# Editing a minibinder against a SUN domain

An arginine on a surface loop marks this site on a SUN domain-containing protein from Bilateria, beside strands bearing tyrosines and isoleucines. The binder has 65 residues, with two helices and an N-terminal loop. All structures and binding outcomes here are computed, not measured.

Target sequence: MNESISRYDADKTGMADYALESAGGSIIGTRCSKTYKKGMSQVSVFGIPLWYATNSPRTVIQPGNLPGQCWPFSGSVGYLVVQLATRIHVTTVSIEHVSKIITTFGGIESAPKEFAVVGLSDSQDVEGTILGNFTYNKDGLPLQYFDIPVEHHSSSYLFVELRVYSNHGNDNYTCLYRFRVHGKPDLKS

Starting binder: QKYPDEDENSPTYKLLAVRNKEWVKIMKEFRKEKRASGGKSIDAADADEIQQRLRERIQKVRAAQ

Structure prediction before any mutation:
């Protein structure tokens, strides 16, 4: 059960992602966010339709970053609750979006912009504890890292909520490609 | 598959809908306050204040219902 988490430390090739579905992470709710289905049923690259636009929230914790491999939620405000593979002290999260270069119009208006990362005491915790507030930079690298302030490193969480509250200009939907949660496992018995 | 918080008739959904509305209001207000005070970044102290405002508004809404 905890073996997949321990494996990340063996070679120092990167940080483990405790949200990753194949490592044991799971989506437990979207807190009233709705999957956007209009306009996403036909995602285009170079004018050629891609027919896999109706993705579920699980997409956000799965590998893959091809155009259209995202969870589109309606509007610019959306929520996602992830049960991590194990309880961790969260130190960093990351958001990854598709590169501007490979999009049909050269823009990433559907990318999240302002968001909060919130630690939840359990799956029913409505308020949680805000671990940090961040902004995804549309002019930065596709994969961006956001460090949790050190005063929150001593608390551990099994559940994390991503609260997105703006995007980069798409009035209809926001597209989440990949959300990762990094940290140190809570080794208490 | 449907998630438990997608049942519009459940008490959980109704509470989350209220939270979401108040969260958006608070974040808009706080964004204006940060701009007015010359700051653009939200730090840990700002996060604590946002959290306190959300808690107070949720409690007020619960008391009114």
């Amino acid at each position: 059960m905890n073996e997949s988490i321990s494996r990340y430390d063996a070679d120092k090739t990167g940080m483990a992602d405790y949200a990753l579905e194949s490592a044991g992470g799971s989506i437990i709710g979207t807190r009233c966010s709705k999957t956007y289905k209009k306009g996403m049923s036909q995602v285009s690259v170079f004018g050629i339709p891609l027919w896999y636009a109706t993705n579920s929230p699980r997409t956000v914790i799965q590998p893959g970053n091809l155009p259209g491999q995202c969870w589109p939620f309606s509007g610019s405000v959306g929520y996602l609750v992830v049960q991590l593979a194990t309880r961790i002290h969260v130190t960093t999260v990351s958001i990854e979006h598709v590169s501007k270069i490979i999009t049909t119009f050269g823009g990433i208006e559907s990318a999240p912009k302002e968001f909060a990362v919130v630690g939840l005491s359990d799956s029913q915790d409505v308020e949680g504890t805000i671990l940090g507030n961040f902004t995804y930079n549309k002019d930065g690298l596709p994969l961006q890292y956001f460090d949790i302030p050190v005063e929150h490193h001593s608390s551990s969480y099994l559940f994390v909520e991503l609260r997105v509250y703006s995007n980069h200009g798409n009035d209809n939907y926001t597209c989440l490609y990949r959300f990762r949660v990094h940290g140190k496992p809570d080794l208490k018995s | 598959q449907k998630y438990p918080d997608e049942d519009e008739n459940s008490p959980t959904y109704k509470l989350l809908a209220v939270r979401n509305k108040e969260w958006v209001k608070i974040m808009k207000e706080f964004r204006k306050e940060k701009r007015a005070s010359g700051g653009k970044s939200i730090d840990a102290a700002d996060a604590d204040e946002i959290q306190q405002r959300l808690r107070e508004r949720i409690q007020k809404v619960r008391a009114a219902q």

Each mutant is compared with the parent, the best design up to that point.

## 1. Asparagine 20 to methionine

Binder Asn20, in helix 1, hydrogen-bonds to the backbone of target Arg31 and rests against target Tyr79. Scored against the target, this mutant shows a large loss in predicted affinity. It has no reliable pose, perhaps because methionine cannot replace the amide's hydrogen bond. The parent stays.

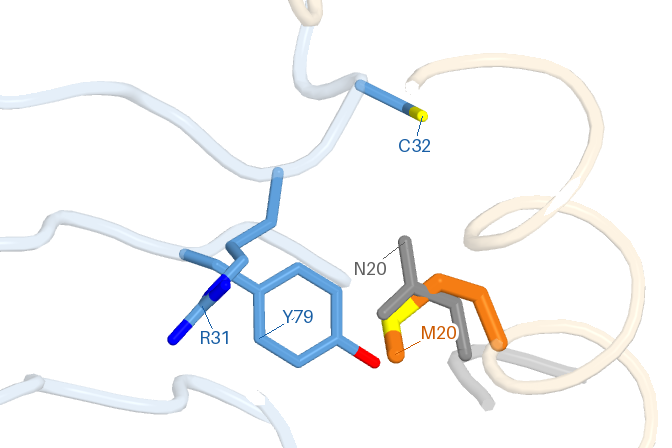
Asparagine 20 to methionine near target Arg31, Cys32 and Tyr79, with the old side chain gray, the new one orange and target residues blue. These views use one predicted model apiece and draw its polar contacts as dashes; the text counts only contacts that most of the models share.

## 2. Alanine 17 to proline

Binder Ala17, in helix 1, only grazes target Cys32. The edit sharply weakens predicted affinity and is dropped. No dependable complex emerges; proline lacks a backbone NH and probably distorts the helix.

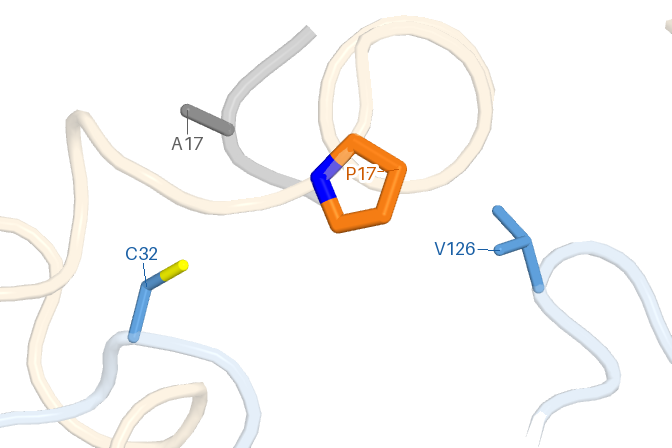
Alanine 17 to proline, overlaid on the parent's pose, with target Cys32 and Val126.

## 3. Glutamate 6 to leucine, asparagine 20 to glutamate

Binder Glu6, in the N-terminal loop, brushes target Thr30, while Asn20 bonds to target Arg31's backbone. The thing to know about this pair is that it greatly weakens the modelled interaction. The pose is uncertain and the parent stays. Losing the amide again is a plausible cause, though leucine may contribute.

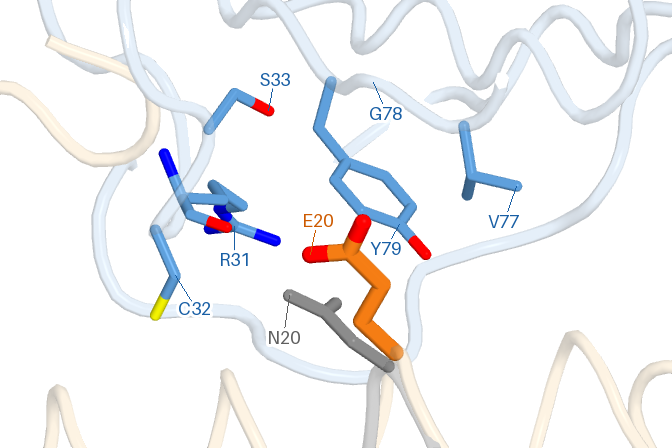
Asparagine 20 to glutamate, overlaid on the parent's pose, near target Arg31, Val77 and Tyr79.

## 4. Arginine 19 to glutamate

Binder Arg19, in helix 1, forms a salt bridge with target Glu161 and both touches and backbone-bonds target Val126, despite nearby target Arg31 and Arg163. This mutant scores a large loss in predicted affinity and is discarded. No convincing pose remains. Glutamate might suit the two arginines, but it would repel Glu161 and cannot donate the hydrogen bond.

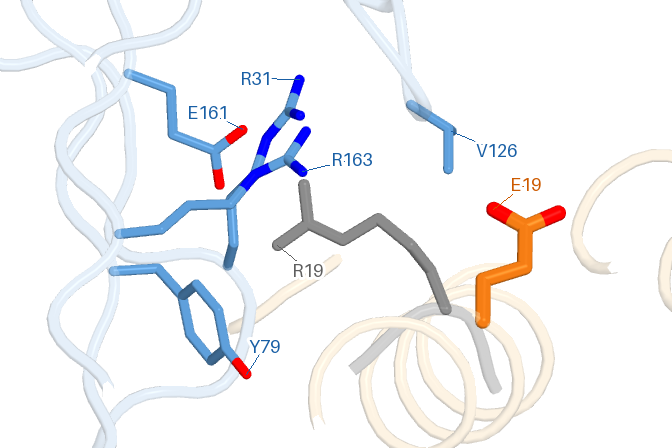
Arginine 19 to glutamate, overlaid on the parent's pose, among target Arg31, Val126, Glu161 and Arg163.

## 5. Leucine 16 to methionine, arginine 19 to lysine

Binder Leu16, in helix 1, lies against target Arg31 and Val126, and Arg19 pairs with target Glu161. Together the edits severely weaken predicted affinity, so neither is kept. The binder finds no trustworthy placement. Keeping the charge is not enough here: arginine's forked tip, leucine's branched shape or both may be needed.

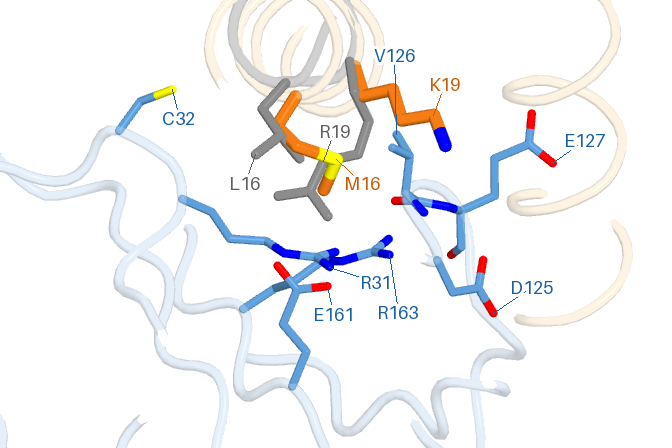
Leucine 16 to methionine and arginine 19 to lysine, overlaid on the parent's pose, near target Arg31, Val126 and Glu161.

## 6. Leucine 54 to isoleucine

Binder Leu54, in helix 2, just reaches target Arg163. This edit strengthens the modelled interaction, and the mutant becomes the parent. Ile54 only skims target Glu127 and Arg163. Binder Arg19 now leans on Arg163, but Trp23 leaves target Ile130, and the salt bridges from binder Glu8 and Arg55 disappear. These contacts do not clearly explain the gain.

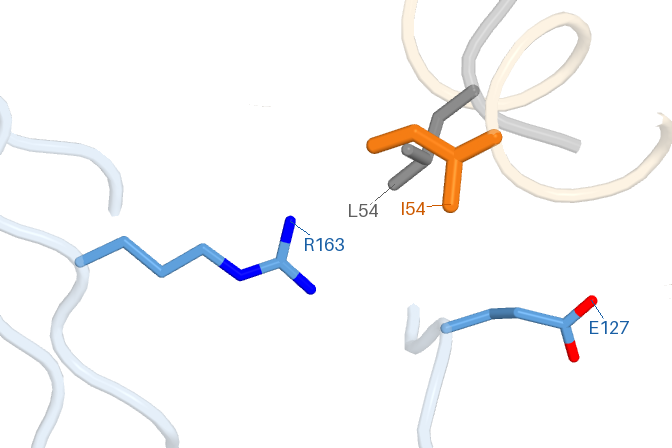
Leucine 54 to isoleucine, with target Glu127 and Arg163.

## 7. Tyrosine 3 to isoleucine

Binder Tyr3, in the N-terminal loop, covers target Ile27 through Thr30 and Pro57. The mutant shows a loss in predicted affinity and is set aside. Ile3 merely brushes Ile28 and Gly29, and binder Asp5 and Glu6 lose their hydrogen bonds to Thr30, although Thr12 gains one to target Gln124. The broad ring probably holds the loop in place.

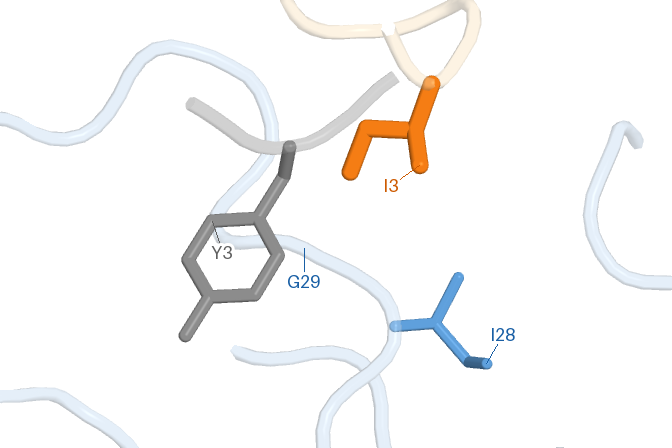
Tyrosine 3 to isoleucine beside target Ile28 and Gly29, with the parent overlaid on the new pose.

## 8. Isoleucine 42 to histidine

Binder Ile42, in the loop between the helices, sits against target Asn133. The edit weakens predicted affinity substantially, and the parent stays. His42 makes no lasting contact, while binder Arg19 loses target Arg163 and binder Arg31 loses target Tyr165. A polar ring may fit poorly where a branched aliphatic group sat.

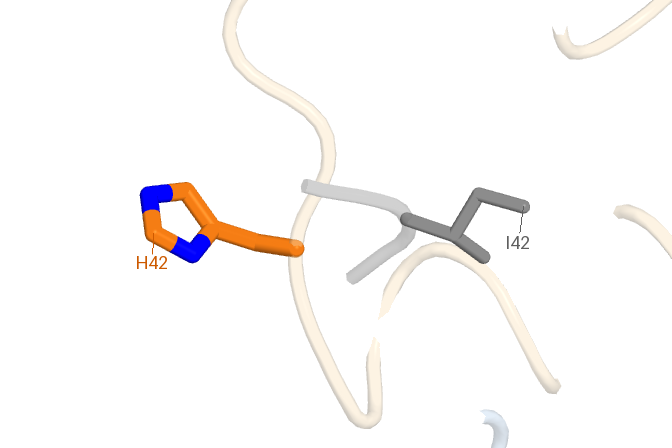
Isoleucine 42 to histidine, with the parent overlaid on the new pose and no target residue near enough to draw.

## 9. Arginine 62 to lysine

Binder Arg62, late in helix 2, forms a salt bridge with target Glu127. The edit leaves the modelled interaction about the same and is not kept. Lys62 has no stable contact and binder Gln51 stops packing against target Ile130, but binder Arg55 takes up the bridge, which may compensate.

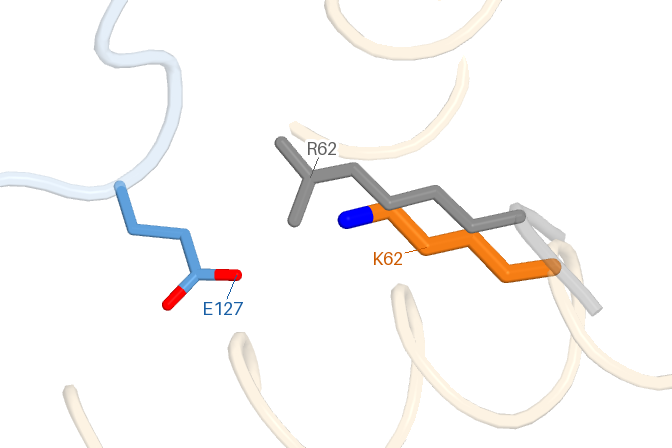
Arginine 62 to lysine, with target Glu127.

## 10. Leucine 15 to aspartate, arginine 19 to glutamate

Binder Leu15 and Arg19, in helix 1, both touch target Val126, and Arg19 also pairs with target Glu161. The mutant scores a steep loss in predicted affinity and is dropped. Its pose is unreliable. Glu19 alone had that effect earlier, so aspartate's share is unknown.

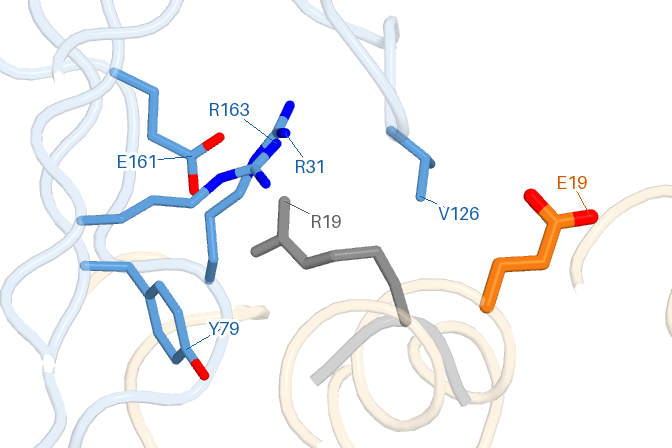
Arginine 19 to glutamate, overlaid on the parent's pose, near target Val126, Glu161 and Arg163.

## 11. Arginine 19 to glutamine, isoleucine 58 to glutamate

Binder Arg19 bridges to target Glu161, while Ile58, in helix 2, lies against target Val126 and Glu127. The pair greatly weakens predicted affinity, and the parent stays. No credible pose results. Glutamine cannot form the salt bridge and Glu58 may repel Glu127; either could be responsible.

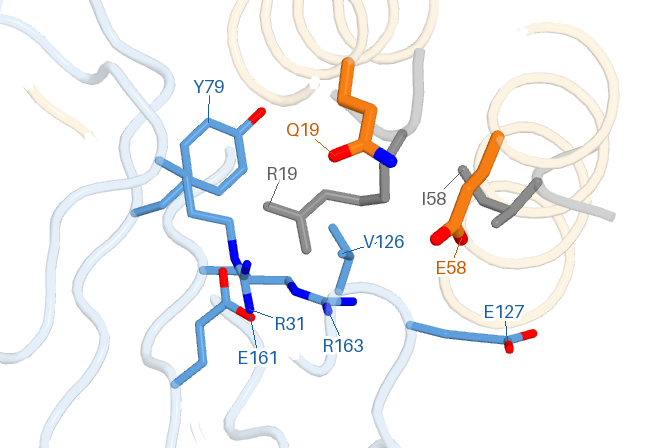
Arginine 19 to glutamine and isoleucine 58 to glutamate, near target Val126, Glu127 and Glu161.

## 12. Isoleucine 42 to valine

Binder Ile42 contacts target Asn133. This edit leaves the modelled interaction essentially alone and is not carried forward. Val42 keeps the contact, suggesting that a smaller branched aliphatic side chain serves where histidine does not.

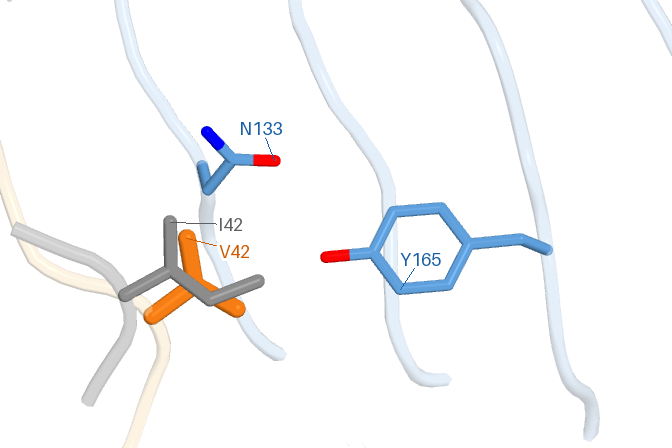
Isoleucine 42 to valine, with target Asn133 and Tyr165.

## 13. Aspartate 5 to histidine

Binder Asp5, in the N-terminal loop, touches target Gly29 and hydrogen-bonds to the backbone of target Thr30 and Arg31. The mutant shows a large loss in predicted affinity and is discarded. Its placement is uncertain, likely because a ring cannot reproduce the carboxylate's hold on that backbone.

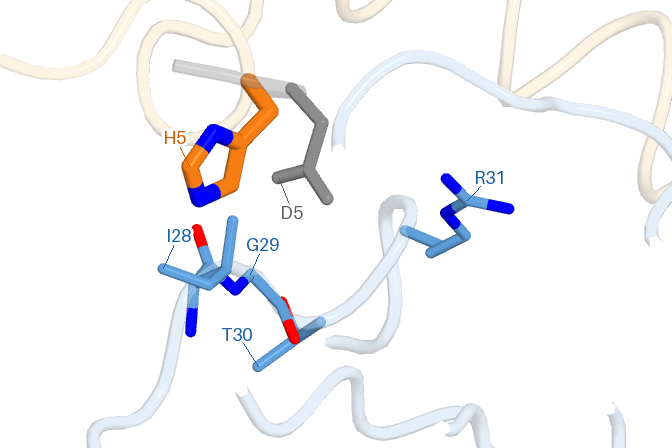
Aspartate 5 to histidine, overlaid on the parent's pose, along target Ile28 through Arg31.

## 14. Aspartate 5 to glutamate, arginine 55 to histidine

Binder Asp5 bonds to the backbone of target Thr30 and Arg31, and Arg55, in helix 2, rests on target Glu127. The pair improves predicted affinity, and this mutant becomes the parent. Glu5 keeps both backbone bonds and adds packing and a salt bridge with target Arg31, while His55 hydrogen-bonds to Glu127. Binder Glu6 gains target Cys32, and Arg19 stops packing against target Arg163. Glutamate's longer reach may help, but neither edit is tested alone.

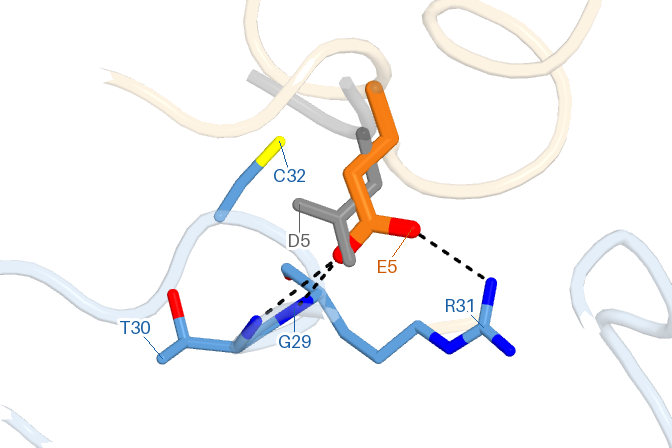
Aspartate 5 to glutamate, with target Gly29, Thr30, Arg31 and Cys32.

## 15. Leucine 16 to glutamate, isoleucine 50 to asparagine

Binder Leu16 touches target Arg31 and Val126, and Ile50, in helix 2, touches target Ile130. These edits markedly weaken the modelled interaction and are dropped. No reliable complex forms. Both put polar groups against nonpolar surfaces, a likely cost that cannot be divided between them.

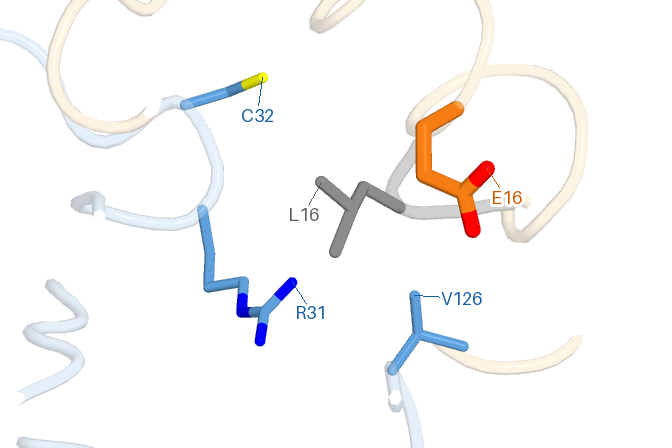
Leucine 16 to glutamate, overlaid on the parent's pose, near target Arg31, Cys32 and Val126.

## 16. Glutamine 51 to asparagine

Binder Gln51, in helix 2, lies against target Thr129 and Ile130 and bonds to the latter's backbone. The mutant scores no real change in predicted affinity, so the parent stays. Asn51 loses Thr129 but keeps both Ile130 contacts, and binder Arg19 regains target Arg163. The shorter amide apparently suffices.

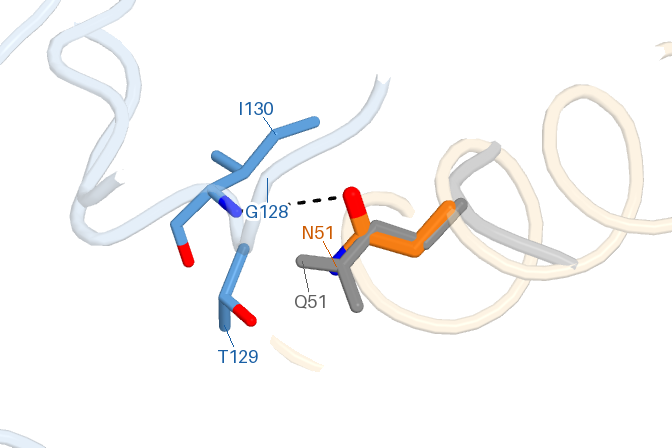
Glutamine 51 to asparagine, with target Gly128, Thr129 and Ile130.

## 17. Glutamate 5 to glycine

Binder Glu5 holds the backbone of target Thr30 and Arg31 and pairs with that arginine's charge. The edit sharply weakens predicted affinity and is not kept. The pose shifts, leaving Gly5 grazing target Asn133, Phe134 and Asp147. Without a carboxylate, the loop probably loses its anchor.

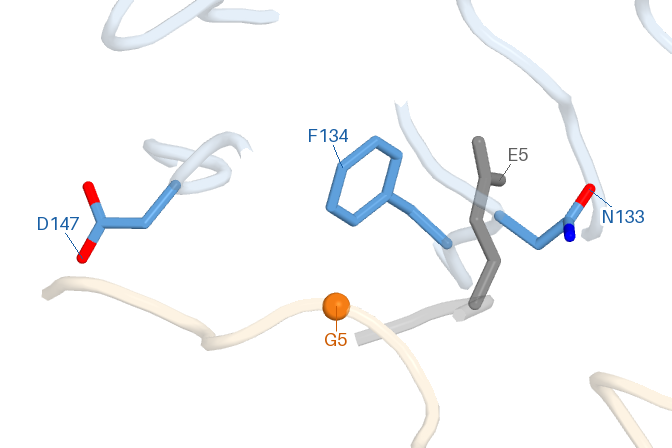
Glutamate 5 to glycine near target Asn133, Phe134 and Asp147, with the parent overlaid on the new pose.

## 18. Histidine 55 to asparagine

Binder His55 touches and hydrogen-bonds to target Glu127. The edit leaves the modelled interaction roughly as it is, and the parent stays. Asn55 still touches Glu127 but loses the bond. Binder Arg19 gains packing against target Val126 and Arg163, Gln51 bonds to target Gly128's backbone, and Ala47 leaves target Ile130. The histidine's hydrogen bond thus seems dispensable.

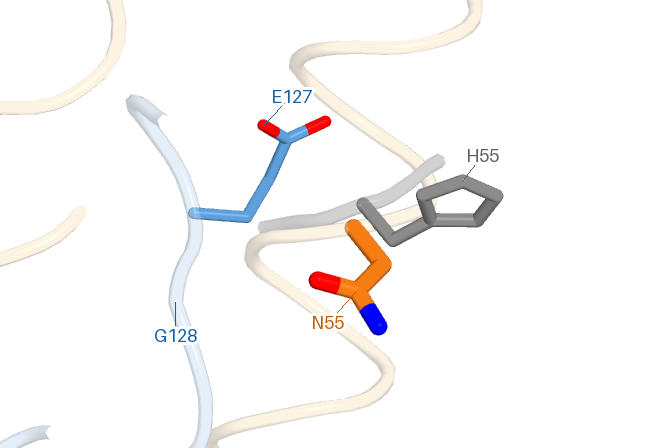
Histidine 55 to asparagine, with target Glu127 and Gly128.

## What the target wants

The best design is mutant 14, carrying aspartate 5 to glutamate, leucine 54 to isoleucine and arginine 55 to histidine. Its predicted binding is far better than the start's, with a confidently modelled interface.

Final binder: QKYPEEDENSPTYKLLAVRNKEWVKIMKEFRKEKRASGGKSIDAADADEIQQRIHERIQKVRAAQ

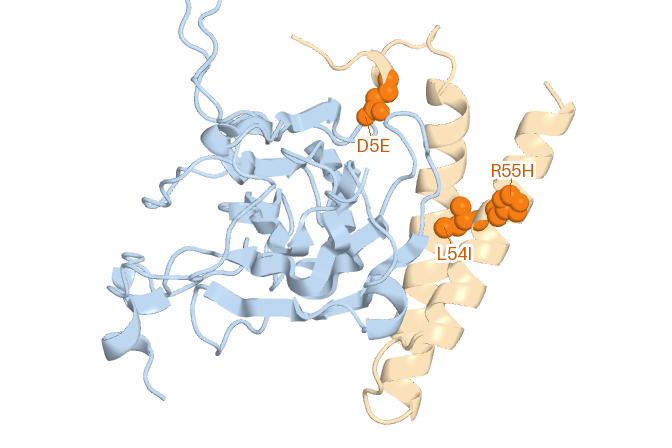
The final complex, with the target pale blue, the binder pale orange and side chains that differ from the start as orange spheres.

In the binder's N-terminal loop, the predictions favor a broad ring at position 3 and a carboxylate at 5, facing target Thr30 and Arg31. In helix 1 they favor Arg19 reaching target Glu161 and Val126, and Asn20 bonding to target Arg31's backbone. Binder Trp23, never edited, lies against target Tyr79, Ala116, Arg163 and Tyr165.

Position 42 suits isoleucine or valine, 51 accepts either amide, and 54 does better with isoleucine than leucine. Positions 55 and 62, near target Glu127, tolerate the swaps tried. Nonpolar residues at 15, 16, 50 and 58 look worth keeping, though they are only changed in pairs of edits.

The predictions argue against proline at 17, histidine at 42, removing the acid at 5, and replacing Arg19 or Asn20.